Engineer: The surface this binder covers is a helix and its neighbouring strand and loops on a DUF6894 domain-containing protein from Methylobacterium.

The target sequence, possibly one domain of the protein, is: MIRKGADVPRYFFNVFDGRSSPDDVGSVLGGPDDARREGIRLAGAIIDEHAPVIALGSSWHLEVRDEGGALVTRLDLIVDAPAKAA

The starting design, a 91-residue minibinder, is: SDEDFEISGKGPREVVGDYLVKLLHAGRHLVVFSLVDLKTGETRYAKAGKPPKSKEEAEEVHRRLVEHIKSMPPPADFDDAVRRVREFLKQ

Computed backbone of the complex, before any changes:
Amino acid sequence: MIRKGADVPRYFFNVFDGRSSPDDVGSVLGGPDDARREGIRLAGAIIDEHAPVIALGSSWHLEVRDEGGALVTRLDLIVDAPAKAA
Amino acid sequence: SDEDFEISGKGPREVVGDYLVKLLHAGRHLVVFSLVDLKTGETRYAKAGKPPKSKEEAEEVHRRLVEHIKSMPPPADFDDAVRRVREFLKQ
């Protein structure tokens, strides 16, 4: 940490919905708060995409990691099927 | 201006063969496409390597991607379709 990180931080947005969709390119963002916000916005777009075809009991998650592989955030979506009671 | 462009959930989409190709999310730093296998409903995601400078540029990438897929023989399967999209987006 003696030299400042003049190279801008890079973050990776990986989607897991039964199969992985790895991000092997990354995105330059201002820091972990920016990366978390962008991950949330991406997750929102994915949720909206699934609305017409949603399956009860579906789940997926999104990981945001930094260049060192450290987890910045993980977002899980779970669509529970309610139990039908008599 | 003081507002960056954003496409989220309302970007262009086009059916090519058995697949729906969507510009799912675009902003100054992150551009993600989705591919949907219309026979199964399975979705995969692919990130563009170069961030666009504008909404129009992001939409142009989508048009070029669709034309690229149309110009090739049908993919062998969904994994092949996804691979083609990812290679195109890496430039």
């Amino acid at each position: 940490m003696i030299r400042k990180g003049a190279d801008v931080p890079r973050y990776f947005f990986n989607v897991f919905d039964g199969r992985s969709s790895p991000d092997d390119v990354g995105s330059v963002l201002g820091g972990p708060d920016d990366a978390r916000r962008e991950g949330i916005r991406l997750a929102g777009a994915i949720i909206d995409e699934h609305a017409p075809v949603i399956a009860l009991g579906s789940s997926w998650h999104l990981e945001v990691r930094d260049e060192g592989g450290a987890l910045v955030t993980r977002l899980d979506l779970i669509v529970d099927a309610p139990a039908k009671a008599a | 201006s003081d507002e960056d462009f954003e496409i989220s959930g309302k970007g262009p989409r086009e059916v090519v063969g058995d697949y729906l190709v969507k510009l799912l999310h675009a902003g100054r730093h992150l551009v993600v496409f989705s591919l949907v296998d219309l026979k199964t409903g399975e979705t995969r995601y692919a990130k563009a390597g170069k961030p666009p400078k504008s909404k129009e540029e992001a939409e142009e990438v989508h048009r070029r991607l669709v034309e690229h897929i149309k110009s090739m023989p049908p993919p062998a399967d969904f994994d092949d379709a996804v691979r083609r999209v990812r290679e195109f987006l890496k430039q």

Analyst: The binder lays its strands across that surface, where the target's nonpolar L42, A45 and I46 sit between its charged E38, R41 and E49. All structures and outcomes here are predictions from computed models, not measurements.

Engineer: The first step is K to L at binder position 22, in strand 2. The lysine rests against target E49 and forms a salt bridge with it. What happens?

Analyst: The edit is predicted to stabilize the complex and is kept. Leucine still touches E49, while binder S8, K10 and L24 gain contacts with target R41, E49 and I46, respectively. A closer fit nearby may outweigh the lost salt bridge.

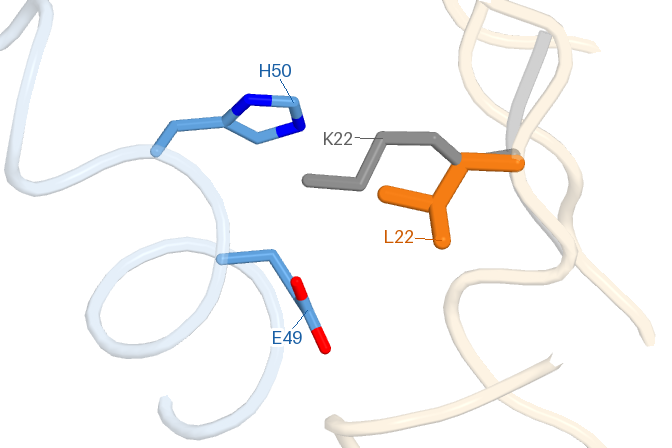
K to L at position 22 beside target E49 and H50, with the old side chain gray, the new one orange and target residues blue. These views use one predicted model apiece and draw its polar contacts as dashes; the text follows the consensus of the predictions, so the two can differ.

Engineer: What about V to L at position 32, in strand 3, where valine meets target L42?

Analyst: It ranks lower than the best design so far, so valine stays. Leucine also meets L42, so the contacts offer little explanation. Valine's compact, strand-favoring shape may fit better.

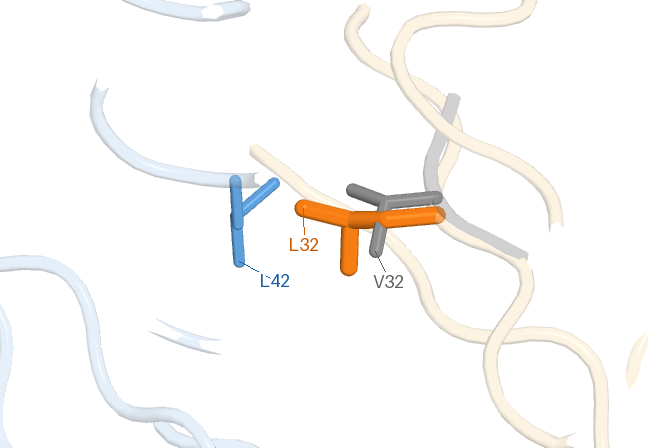
V to L at position 32, with target L42.

Engineer: Next come E to R at position 6, S to R at 8, T to Y at 43 and A to P at 76. Binder E6 pairs with target R41, S8 hydrogen-bonds to that residue's backbone, T43 touches target H50, and A76 has no lasting contact.

Analyst: The predicted effect is negative, and all are dropped. Binder R6 puts a positive charge beside target R41, R8 loses contact, Y43 still touches target H50, and P76 stays clear. Repulsion is a plausible cause, but no edit is isolated.

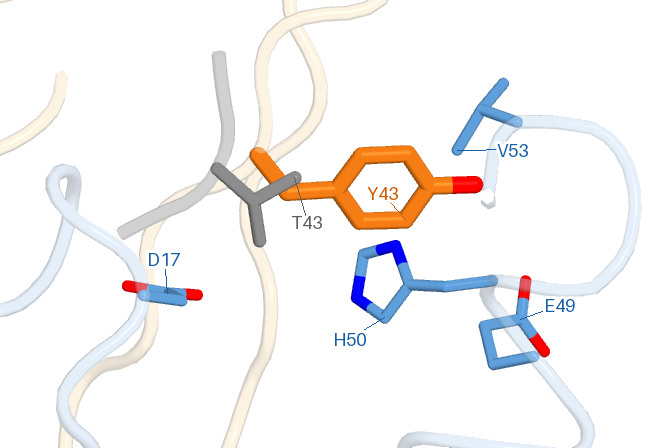
T to Y at position 43, with target D17, E49, H50 and V53.

Engineer: And R to E at position 44, in strand 4? The arginine lies against target R19, another positive charge.

Analyst: The ranking is about the same, and arginine stays. Glutamate forms a salt bridge with target R19 and a hydrogen bond to target S21. Competition from water may leave such pairs worth little.

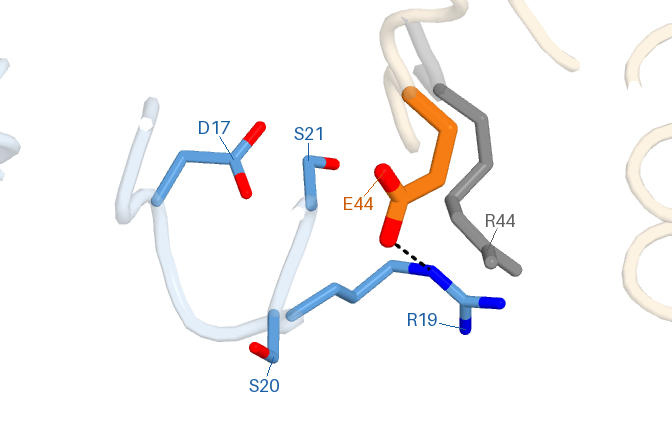
R to E at position 44, with target D17, R19, S20 and S21.

Engineer: How does L to Q at position 30 fare? This strand 3 leucine contacts target F13, E38 and L42.

Analyst: It is predicted to be advantageous and carries forward. Glutamine gives up F13 and L42 but lies against E38 and hydrogen-bonds to it, while binder K47 gains a salt bridge with target D23. Leucine may fit awkwardly beside E38.

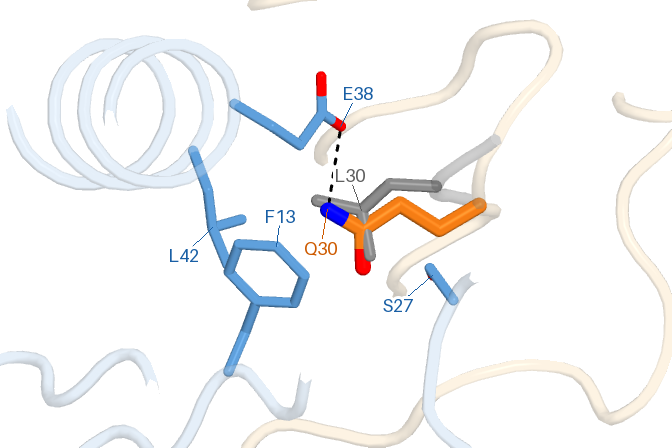
L to Q at position 30, with target F13, S27, E38 and L42.

Engineer: What about T to I at position 43, where the strand 4 threonine touches target H50?

Analyst: The predicted effect is neutral, so threonine remains. Isoleucine touches the same histidine, suggesting that the hydroxyl matters little.

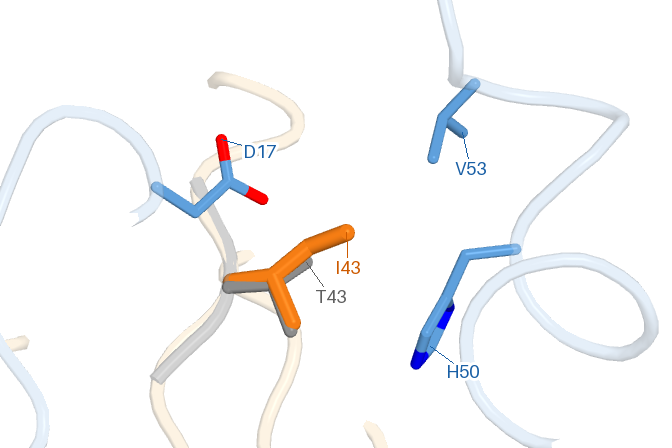
T to I at position 43, with target D17, H50 and V53.

Engineer: And R to F at position 44? The arginine now sits against target R19 and hydrogen-bonds to target S21 and the backbone of S20.

Analyst: It ranks about level and is not kept. The ring lies against R19 and S21 without those bonds. With positive, negative and aromatic side chains faring alike, this position seems permissive.

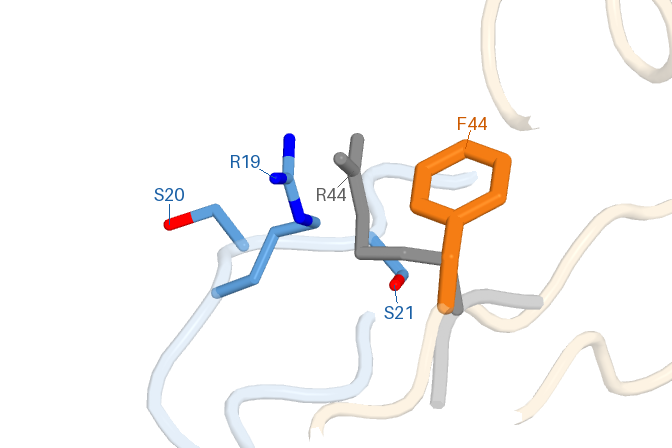
R to F at position 44, with target R19, S20 and S21.

Engineer: This step combines H to Y at position 25 and G to S at 27, both in strand 2. The histidine hydrogen-bonds to target E38 and touches R41 and L42, while the glycine has no regular partner.

Analyst: The pair is predicted to stabilize the complex and joins the best design so far. Tyrosine keeps the hydrogen bond and spreads over target E38, R41, L42 and A45, and the new serine also bonds to E38. Broader coverage of the helix, the added bond or both could be responsible.

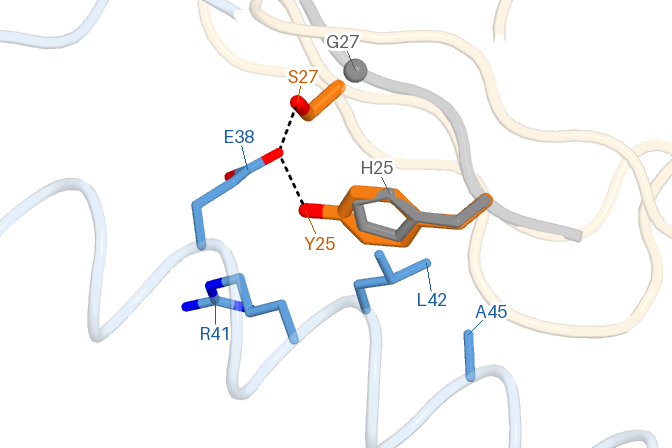
H to Y at position 25 and G to S at 27, with target E38, R41, L42 and A45.

Engineer: What of G to K at position 9 with Q to V at 30? The loop glycine grazes target D48 and E49, and the glutamine bonds to target E38.

Analyst: They are predicted to be tolerated, without gain, and neither is kept. Lysine reaches target D48, and valine contacts target F13 and E38. Position 30 may therefore not need a hydrogen bond, unless the lysine masks a loss.

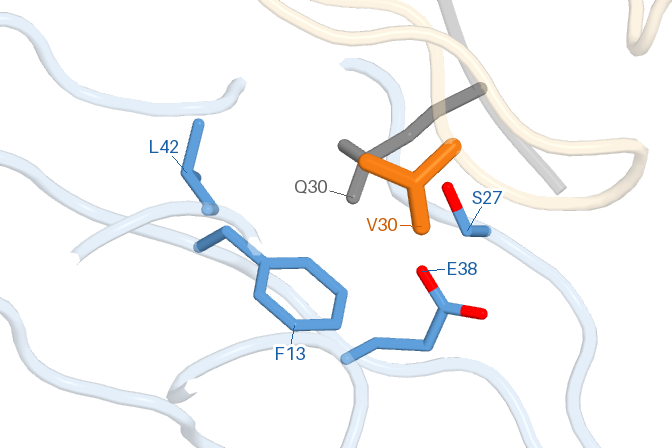
Q to V at position 30, with target F13, S27, E38 and L42.

Engineer: Next are V to I at position 32 and A to I at 48. The valine meets target L42, and the loop alanine just brushes target V25.

Analyst: Together they are predicted to destabilize the complex and are discarded. Each isoleucine keeps the earlier contact, but binder Y45 loses its backbone hydrogen bond to target S21. Extra bulk at either site may shift the strands.

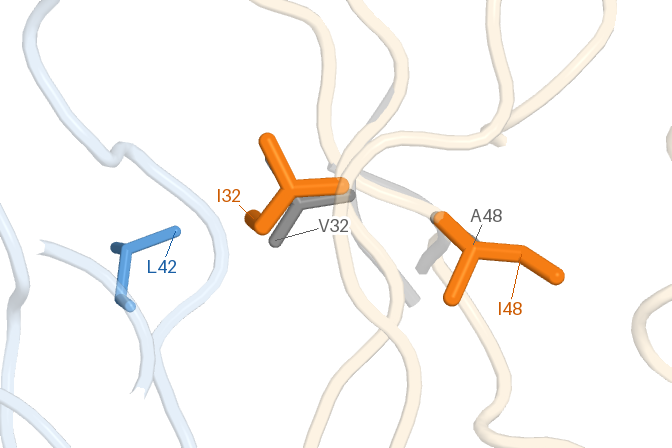
V to I at position 32 and A to I at 48, with target L42.

Engineer: And Y to A at position 45, in strand 4? The tyrosine contacts target V15, S21, I46 and H50, with a backbone hydrogen bond to S21.

Analyst: That is predicted to be damaging, so tyrosine stays. Alanine retains only the backbone bond. The ring probably fills space between the target's strand, loop and helix that a methyl group cannot.

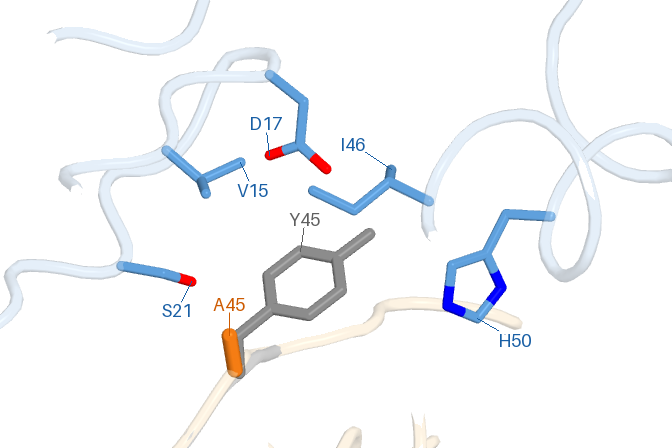
Y to A at position 45, with target V15, D17, S21, I46 and H50.

Engineer: What about D to Y at position 4, a loop residue with no persistent target contact?

Analyst: The ranking hardly moves, and aspartate remains. Tyrosine finds no partner either, which probably explains it.

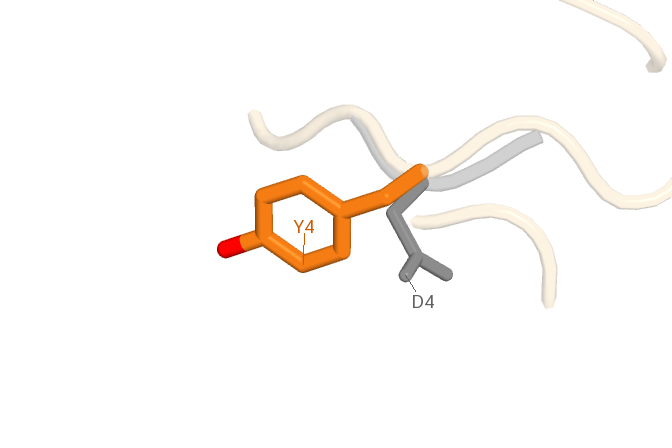
D to Y at position 4, with no target residue near enough to draw.

Engineer: Now take L to R at position 22 with Y to E at 25. The leucine touches target E49, while the tyrosine covers target E38, R41, L42 and A45 and bonds to E38.

Analyst: The design ranks far lower, and both edits are dropped. Arginine forms a salt bridge with E49. Glutamate touches R41 and A45 but brings its negative charge close to E38, and binder S27 loses its bond there. Binder H29 also loses its backbone bond to target S27. Repulsion and loss of the ring are likely causes, though arginine may contribute, since lysine at 22 also ranks below leucine.

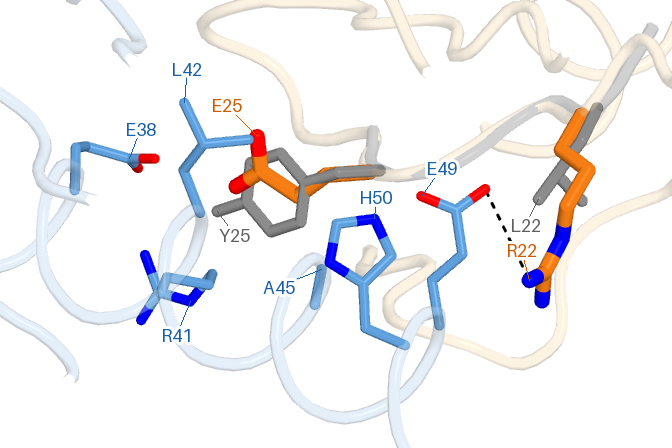
Y to E at position 25 and L to R at 22, with target E38, R41, L42, A45, E49 and H50.

Engineer: This step has D to Y at position 4, H to Y at 29, T to I at 43 and R to K at 84. The binder's loop residue H29 touches target L29 and E38, with backbone-involving hydrogen bonds to target S27 and V28. Binder T43 meets target H50, while D4 and R84 lack stable contacts.

Analyst: The predicted effect is positive, and all carry forward. Binder Y29 keeps the histidine's contacts except the V28 bond, Y4 skims target R41, I43 stays on target H50, and K84 remains clear. Binder K90 also gains contact with target V25. The edits at 4 and 43 are each neutral alone in earlier designs, but the contacts do not identify the source of the gain.

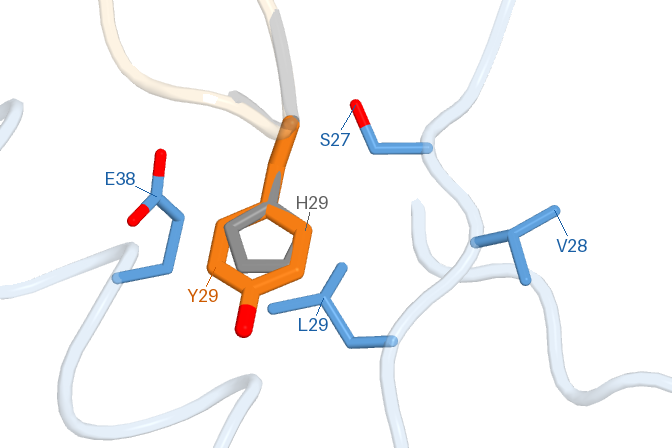
H to Y at position 29, with target S27, V28, L29 and E38.

Engineer: What about Y to F at position 25, removing the hydroxyl from the ring that bonds to target E38?

Analyst: It ranks about the same, and tyrosine stays. Phenylalanine covers the same helix residues without the bond, suggesting that the ring matters more than the hydroxyl.

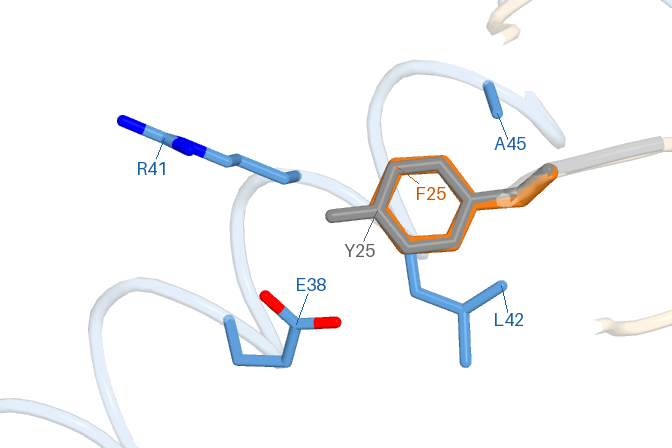
Y to F at position 25, with target E38, R41, L42 and A45.

Engineer: And S to N at position 27 with Y to H at 29? The serine bonds to target E38. The tyrosine touches target L29 and E38 and makes a backbone bond to target S27.

Analyst: The predicted effect is neutral, and neither is adopted. Asparagine also bonds to E38, while histidine keeps the tyrosine's contacts apart from E38. Both sites seem to allow alternatives, which cautions against crediting binder Y29 alone for the earlier gain.

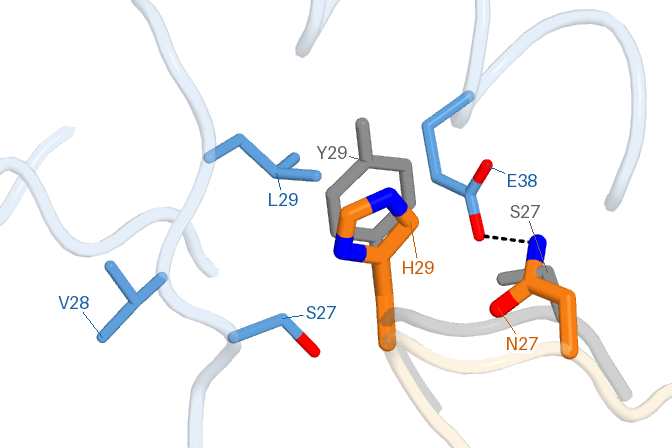
Y to H at position 29 and S to N at 27, with target S27, V28, L29 and E38.

Engineer: Which design is best overall?

Analyst: The one carrying Y4, L22, Y25, S27, Y29, Q30, I43 and K84. It ranks far higher than the start, and its interface is predicted with confidence.

Its sequence is: SDEYFEISGKGPREVVGDYLVLLLYASRYQVVFSLVDLKTGEIRYAKAGKPPKSKEEAEEVHRRLVEHIKSMPPPADFDDAVRKVREFLKQ

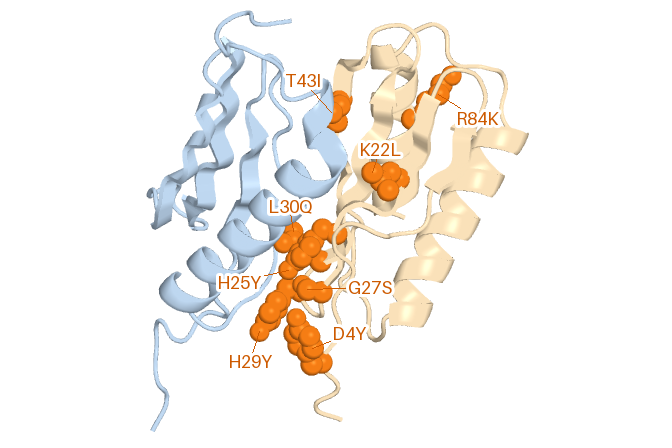
The final complex, with the target pale blue, the binder pale orange and side chains that differ from the start as orange spheres.

Engineer: What does this target want from a binder?

Analyst: The predictions favor aromatic rings at binder position 25, across the target helix, and at 45, against target V15, S21, I46 and H50. They favor leucine over lysine at 22, beside target E49, and compact valine at 32, on target L42. Around target E38, uncharged hydrogen-bonding side chains at binder positions 27 and 30 fit well, though no single bond is shown to be essential. Position 29 accepts tyrosine or histidine, 43 accepts threonine or isoleucine, and 44 takes varied chemistry.

The predictions argue against removing the ring at 45 or enlarging 32. Less certainly, because those edits come in groups, they disfavor a negative charge next to target E38 or a positive one next to target R41.